The target was an antibiotic biosynthesis monooxygenase from Acidobacteriota.

Target sequence: MYAVLGIIKVKPEHLTAFIENVRNHARLSAGEAGCLRFDVLQDAVDPLTICLYEVFRSEADLERHRQQGYYSRWMEMSRGWRDASAYTRRVLHTLYPGDDAWR

Starting nanobody (VHH) binder, numbered sequentially along the chain: QVQLVETGGGLVQPGGSLRLSCAASGFTFSKALMGWARQVPGKGLEWVSYINIGGSTYYQDSVKGRFTISRDNAKSTVYLQMNSLKPEDTAVYYCATIAYDPSRGAYILSWGQGTQVTVSS

The two are predicted to dock like this:
């Protein structure tokens, strides 16, 4: 499988709006046939740090996700709410569980 | 209900010091980010300092080396020690928390009432 790990530092004054809108983005993303997981996580020690853990069936499914209209709306909306200099993103291959065990 | 009550504001000469205190209730203090923001006349609201749940701190560049944030979890109190005060530090200072709100299922920002700090000769 094809995974994405994003770590986002949110500006304090925008945290509430960010959380509400990233939940909506996750719900829409999880509805795509090729999206097997879309988790939104908050750091247990720094609540301004949000992690997105996403798993796609393939690289092509990730690319289809990034071409969705709601993906573009999310990116436009959230750009001003985050500290872009603190953003990290990794694209990853899954090693466990095996491909047949993903849900 | 989140309640934040600031004390320690007042009038001080340039170069002087003040210590702000914020007594907190209505949430699990030890599991919240605590911080200070200020409303500077003509500049809007800006963050001054915060201390996260794990104790790591943030300071706005203009206050680094002069201000120190600390927390006392046993007293549910956050402090801002302000040294070497300048006229540009004049503002209403607000205590803030980012604490878990069960009804929203998330950490949510809440504000205190504010305390005036005036630095003038």

All structures and binding outcomes described here were computed, and none was measured.

The first candidate combined Tyr50Phe in CDR2 with Arg104Leu in CDR3, and the pair was predicted to hurt binding relative to the starting design, which remained the template. Binder Tyr50 had packed against target Leu48, while binder Arg104 formed a salt bridge with target Glu20 and a backbone hydrogen bond to target Arg23. The variant could not be placed reliably on the target. Loss of the salt bridge was a plausible cause, although removal of the tyrosine hydroxyl may also have contributed.

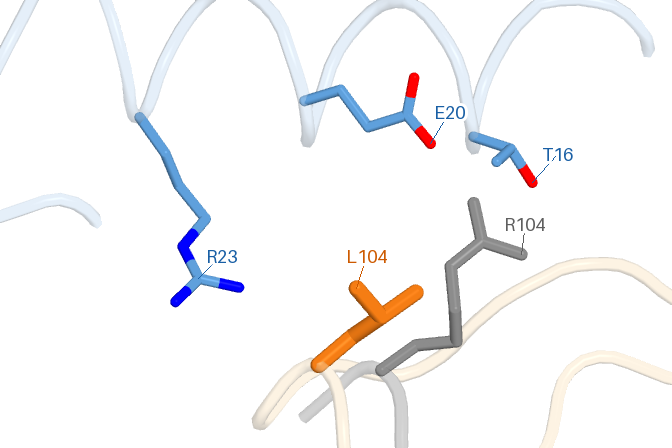
Arg104Leu, with the old side chain in gray, the new one in orange, and target Thr16, Glu20 and Arg23 in blue. Dashes in these pictures mark polar contacts in a single prediction; the text follows the consensus of the predictions, so the two can differ.

The modelled interaction between the target and the Asn52His variant suffered. In the template, this CDR2 asparagine only grazed target Val45 and Asp46, and with histidine no dependable binding geometry emerged. Such light contacts did not explain the decline, although the larger ring may have been hard to accommodate beside the target loop.

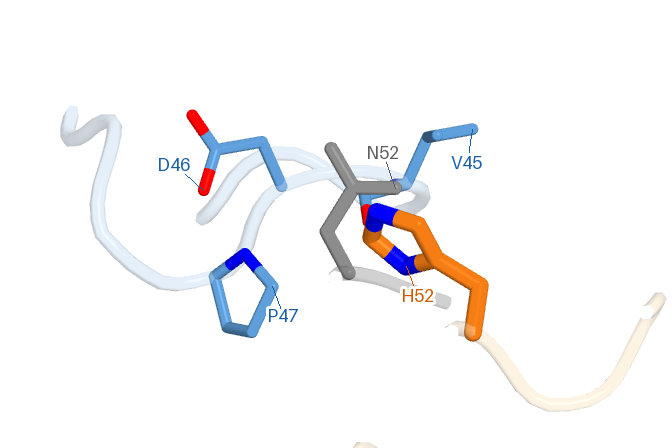
Asn52His beside target Val45, Asp46 and Pro47.

Where Ile53Lys in CDR2 and Ala106Asp in CDR3 were made together, predicted affinity slipped. Binder Ile53 had rested on target Val45 and Pro47, sharing a main-chain hydrogen bond with the former, and binder Ala106 had lain against Ile19 in a target helix. The new complex was too uncertain for contacts to be assigned. Both mutations put charge at nonpolar contacts, so either could have been responsible.

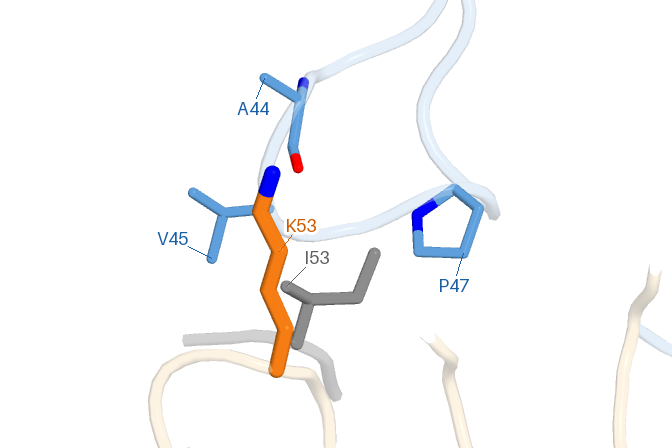
Ile53Lys, overlaid on the template's pose, with target Ala44, Val45 and Pro47.

Tyr50Thr was considered next, and it was predicted to hurt binding. The aromatic ring of binder Tyr50 had met target Leu48, whereas the threonine variant had no well-defined position on the target. A short, branched side chain probably could not span the same distance or offer the leucine as much surface.

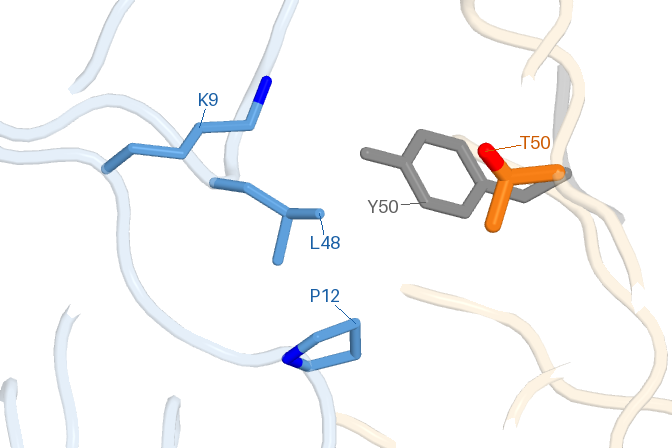
Tyr50Thr with target Lys9, Pro12 and Leu48.

The computed interaction between the target and the Ile53Met/Arg104Lys variant was essentially unaffected, and the template was kept. Binder Met53 still lay against target Val45 and Pro47 but lacked the main-chain hydrogen bond. Binder Lys104 retained the backbone hydrogen bond to target Arg23 without the salt bridge to Glu20, and binder Ile108 lost its packing with target Thr16. These particular interactions therefore seemed dispensable when position 53 stayed hydrophobic and position 104 stayed basic, although the two mutations may have offset each other.

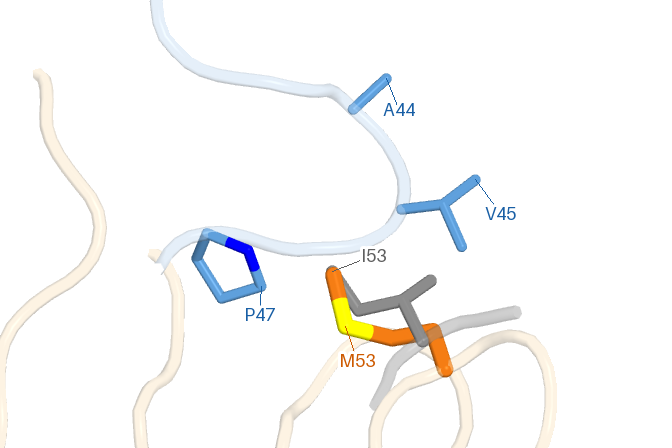
Ile53Met with target Ala44, Val45 and Pro47.

Where Leu33Ser was introduced in CDR1, the binder's expected affinity fell. The leucine had covered Pro47 and Leu48 in a target loop, and no trustworthy arrangement was obtained with serine. A small polar residue would likely have left this hydrophobic patch poorly covered.

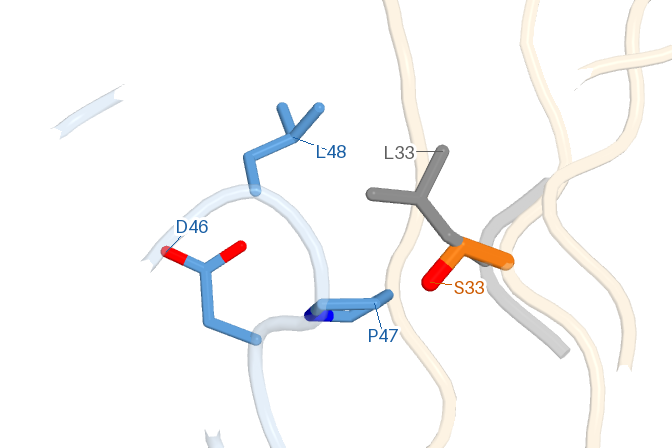
Leu33Ser near target Asp46, Pro47 and Leu48.

The next candidate paired Gly54Lys in CDR2 with Ile108Leu in CDR3. It was predicted to help binding greatly, and both mutations were carried into the template. Binder Gly54 had only brushed target Val45, whereas lysine packed against it, presumably through the aliphatic part of its side chain. Binder Leu108 contacted target Thr16 as isoleucine had, and binder Tyr107 gained a backbone hydrogen bond to target Gln42. Added packing and a subtle reseating of CDR3 could both have contributed, but neither mutation was tested alone.

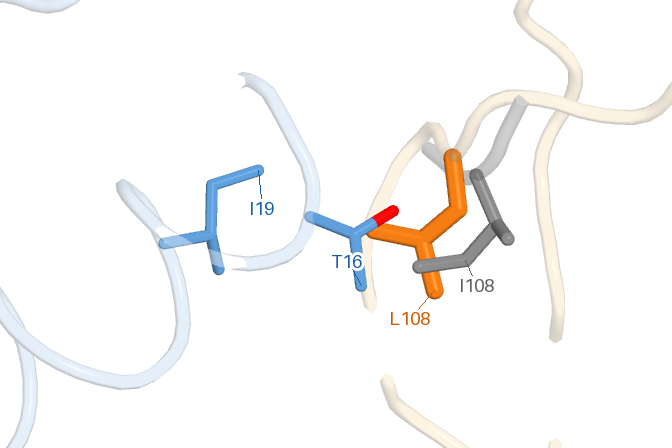
Ile108Leu with target Thr16 and Ile19.

The predicted interaction between the target and the Leu33Tyr variant suffered severely. Binder Leu33 sat against target Pro47 in the updated template, but the tyrosine variant could not be positioned with confidence. Taken with the serine result, this suggested a site suited to a medium-sized aliphatic residue, with too little room for a phenolic ring.

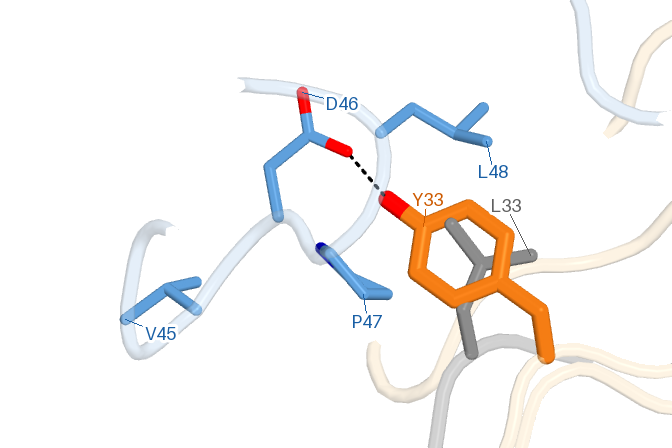
Leu33Tyr beside target Val45, Asp46, Pro47 and Leu48.

Where Leu109Pro was made in CDR3, predicted affinity climbed sharply, and this candidate became the template. Binder Leu109 had made only glancing contacts with target Pro12, Glu13 and Thr16. Proline instead settled against Leu15 in the target helix. Exchanging marginal contacts for a compact hydrophobic one offered a likely explanation, and the ring, which restricts backbone rotation, may also have held CDR3 in a suitable shape.

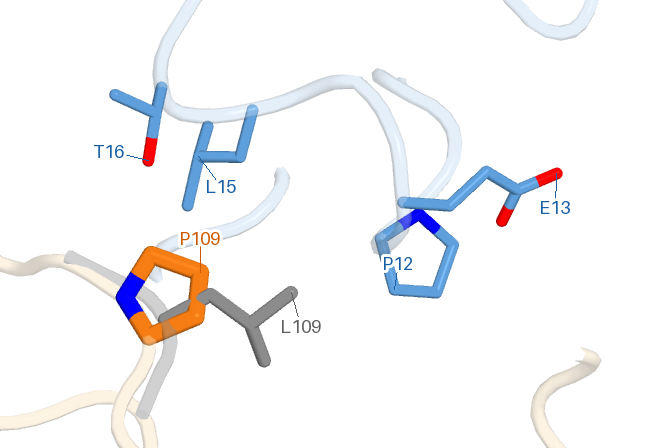
Leu109Pro with target Pro12, Glu13, Leu15 and Thr16.

The following candidate carried Tyr50Glu, which was predicted to hurt binding substantially. Binder Tyr50 still leaned on target Leu48 in the template, and the glutamate variant yielded no credible complex. A carboxylate is costly to remove from water and was probably a poor substitute for an aromatic face beside leucine.

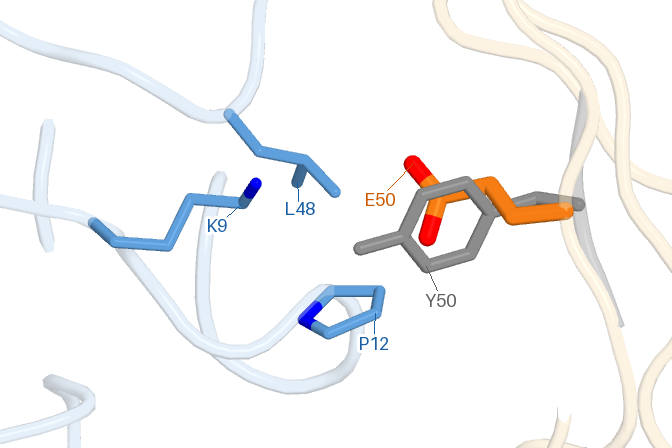
Tyr50Glu, superimposed on the template's pose, with target Lys9, Pro12 and Leu48.

The modelled interaction between the target and the Leu33Glu/Leu108Phe variant suffered greatly. The two binder leucines had contacted target Pro47 and Thr16, respectively, and the contacts of their replacements could not be established. Charge at position 33 would be expected to disrupt nonpolar packing, while phenylalanine at 108 might have crowded the target helix. The two effects could not be separated.

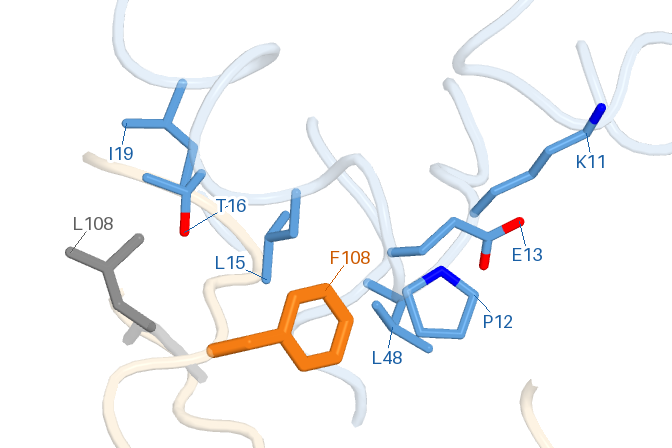
Leu108Phe, overlaid on the template's pose, with target Lys11, Pro12, Glu13, Leu15, Thr16, Ile19 and Leu48.

Where Asn52Val and Ile53Val were combined in CDR2, computed affinity slipped. Binder position 52 exchanged a faint contact with target Val45 for a faint one with Asp46. At binder position 53, valine, one carbon smaller than isoleucine, only skimmed target Val45 where there had been packing. Binder Leu33 regained contact with target Leu48, but this was evidently not enough to compensate. Looser packing at Val45 was a reasonable explanation, though a role for position 52 could not be excluded.

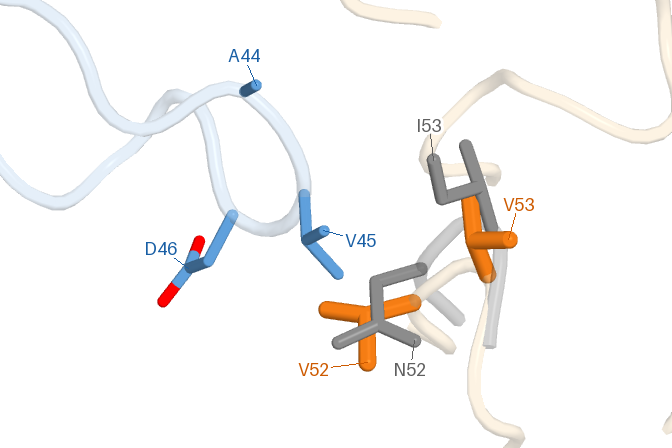
Ile53Val and Asn52Val with target Ala44, Val45 and Asp46.

Tyr50Arg was then examined together with Leu108Ile, and the combination was predicted to hurt binding markedly. In the template, binder Tyr50 met target Leu48 and binder Leu108 met target Thr16; the variant's placement was unresolved. Isoleucine at 108 had been compatible with a defined complex in the starting design, which cast suspicion on the charged arginine. However, the reversion also undid half of an earlier favorable pair and may have carried its own cost.

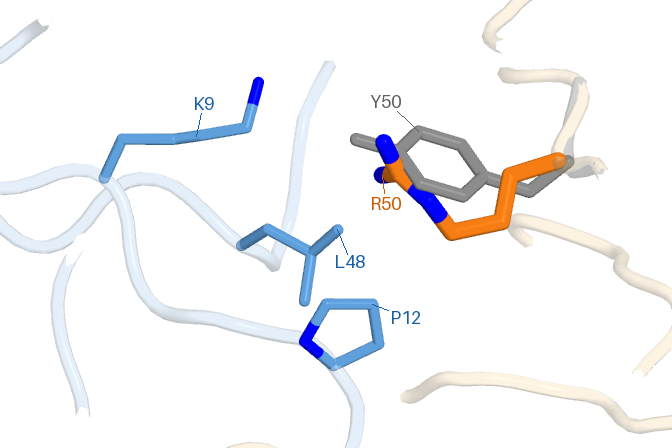
Tyr50Arg, laid over the template's pose, with target Lys9, Pro12 and Leu48.

The predicted interaction between the target and the Ala106Ser variant suffered heavily. Serine at this CDR3 position packed against target Ile19 just as alanine had, so the contacts did not account for the decline. One possibility was that the added hydroxyl gave up water beside a hydrophobic side chain without gaining a hydrogen-bond partner.

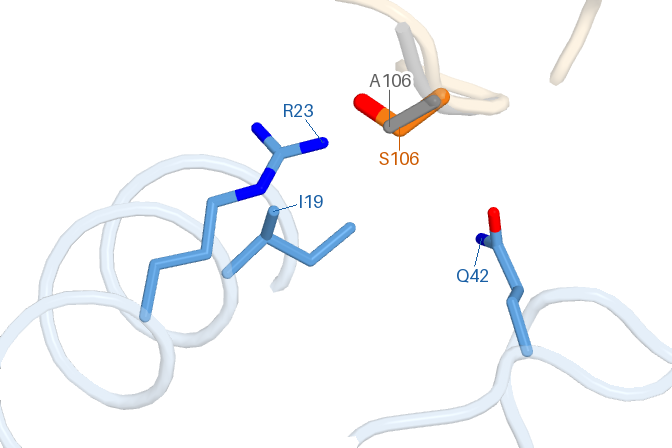
Ala106Ser near target Ile19, Arg23 and Gln42.

Where Asn52Gly in CDR2 accompanied Ile98Tyr in CDR3, expected affinity dropped steeply. Binder Asn52 had scarcely reached target Val45, but binder Ile98 had nestled against target Leu15, Pro47 and Leu48, bridging the helix and the loop. No reliable binding mode was found for the variant. Tyrosine may have been too large for that junction, and glycine may also have made CDR2 more flexible.

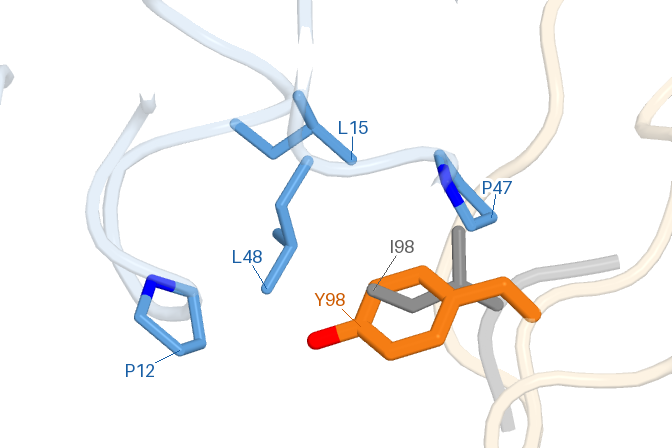
Ile98Tyr with target Pro12, Leu15, Pro47 and Leu48.

Another candidate joined Leu33Ala with Ile53Glu, and it was predicted to hurt binding considerably. Binder Leu33 and Ile53 had rested on target Pro47 and Val45, respectively, and the variant's orientation on the target was uncertain. Shortening one side chain and charging the other plausibly removed hydrophobic cover from the same target loop, although their individual shares were unknown.

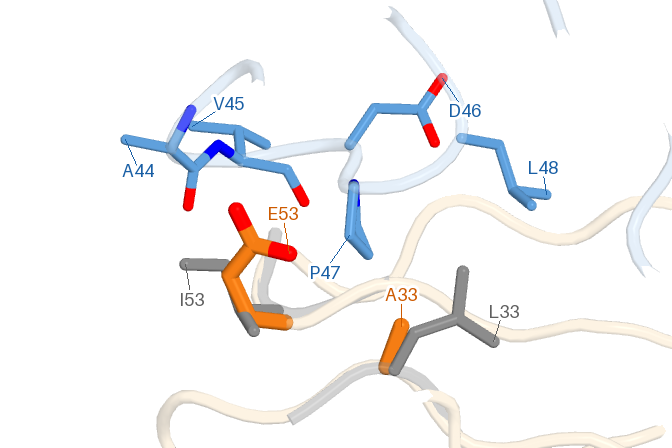
Leu33Ala and Ile53Glu, overlaid on the template's pose, with target Ala44, Val45, Asp46, Pro47 and Leu48.

The computed interaction between the target and the Leu33Glu/Tyr107Glu variant suffered severely. Both binder residues had packed against target Pro47, and Tyr107, in CDR3, had also lain against target Gln42 and made a backbone hydrogen bond to it. The variant gave no convincing bound arrangement. Two carboxylates would have replaced nonpolar surface around the proline and might have been repelled by the neighboring target Asp46, but neither could be blamed alone.

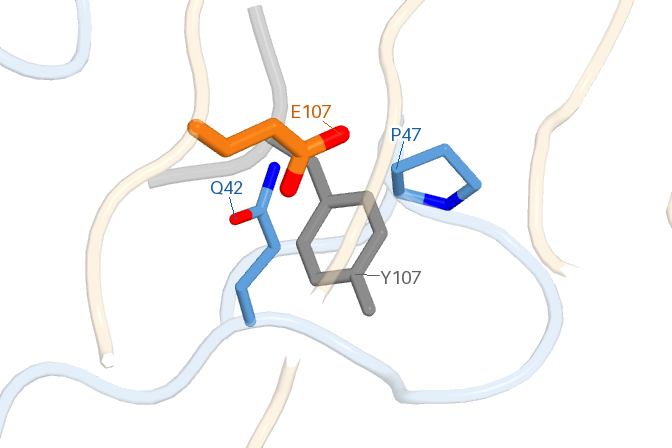
Tyr107Glu, superimposed on the template's pose, with target Gln42 and Pro47.

The best design overall carried Gly54Lys, Ile108Leu and Leu109Pro. It was predicted to bind far better than the starting nanobody, and its interface was modelled with moderate confidence.

Final sequence: QVQLVETGGGLVQPGGSLRLSCAASGFTFSKALMGWARQVPGKGLEWVSYINIKGSTYYQDSVKGRFTISRDNAKSTVYLQMNSLKPEDTAVYYCATIAYDPSRGAYLPSWGQGTQVTVSS

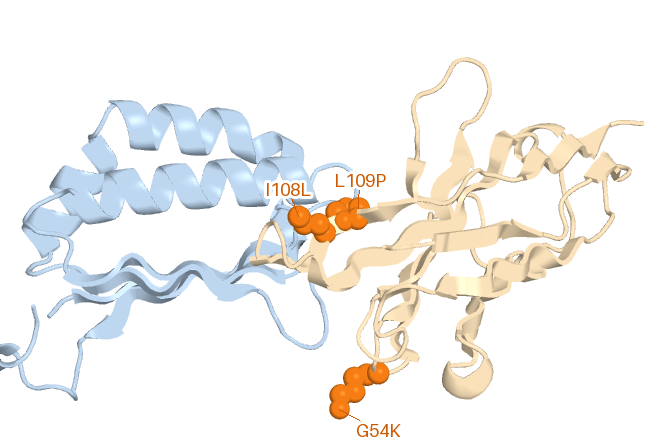
The whole final complex, with the target in pale blue, the binder in pale orange, and side chains that differ from the start as orange spheres.

Taken together, the predictions favored a binder that covered the target's Val45, Pro47 and Leu48 loop with closely fitted nonpolar surface. On the binder, this meant leucine at 33, tyrosine at 50 and 107, and isoleucine at 98, which also reached target Leu15. Position 53 suited isoleucine, with methionine tolerated in one paired change, and lysine at 54 added packing on target Val45. Along the target helix, the favored binder residues were alanine at 106 against Ile19, leucine at 108 against Thr16 and proline at 109 against Leu15; proline was the only gain traced to a single mutation. Binder Arg104 and Gly105 made backbone hydrogen bonds to target Arg23, and framework Trp47 covered target Pro12, although positions 105 and 47 were never varied. A basic residue at 104 appeared suitable even without the salt bridge to target Glu20.

The predictions disfavored smaller, bulkier or charged residues at binder position 33, every tested replacement of Tyr50 or Asn52, and added polarity at 106. Candidates with charge at 53 or 107, or with aromatic bulk at 98 or 108, also fared poorly. Much of this evidence came from paired mutations, so the clearest individual changes to avoid were Leu33Ser, Leu33Tyr, Tyr50Thr, Tyr50Glu, Asn52His and Ala106Ser.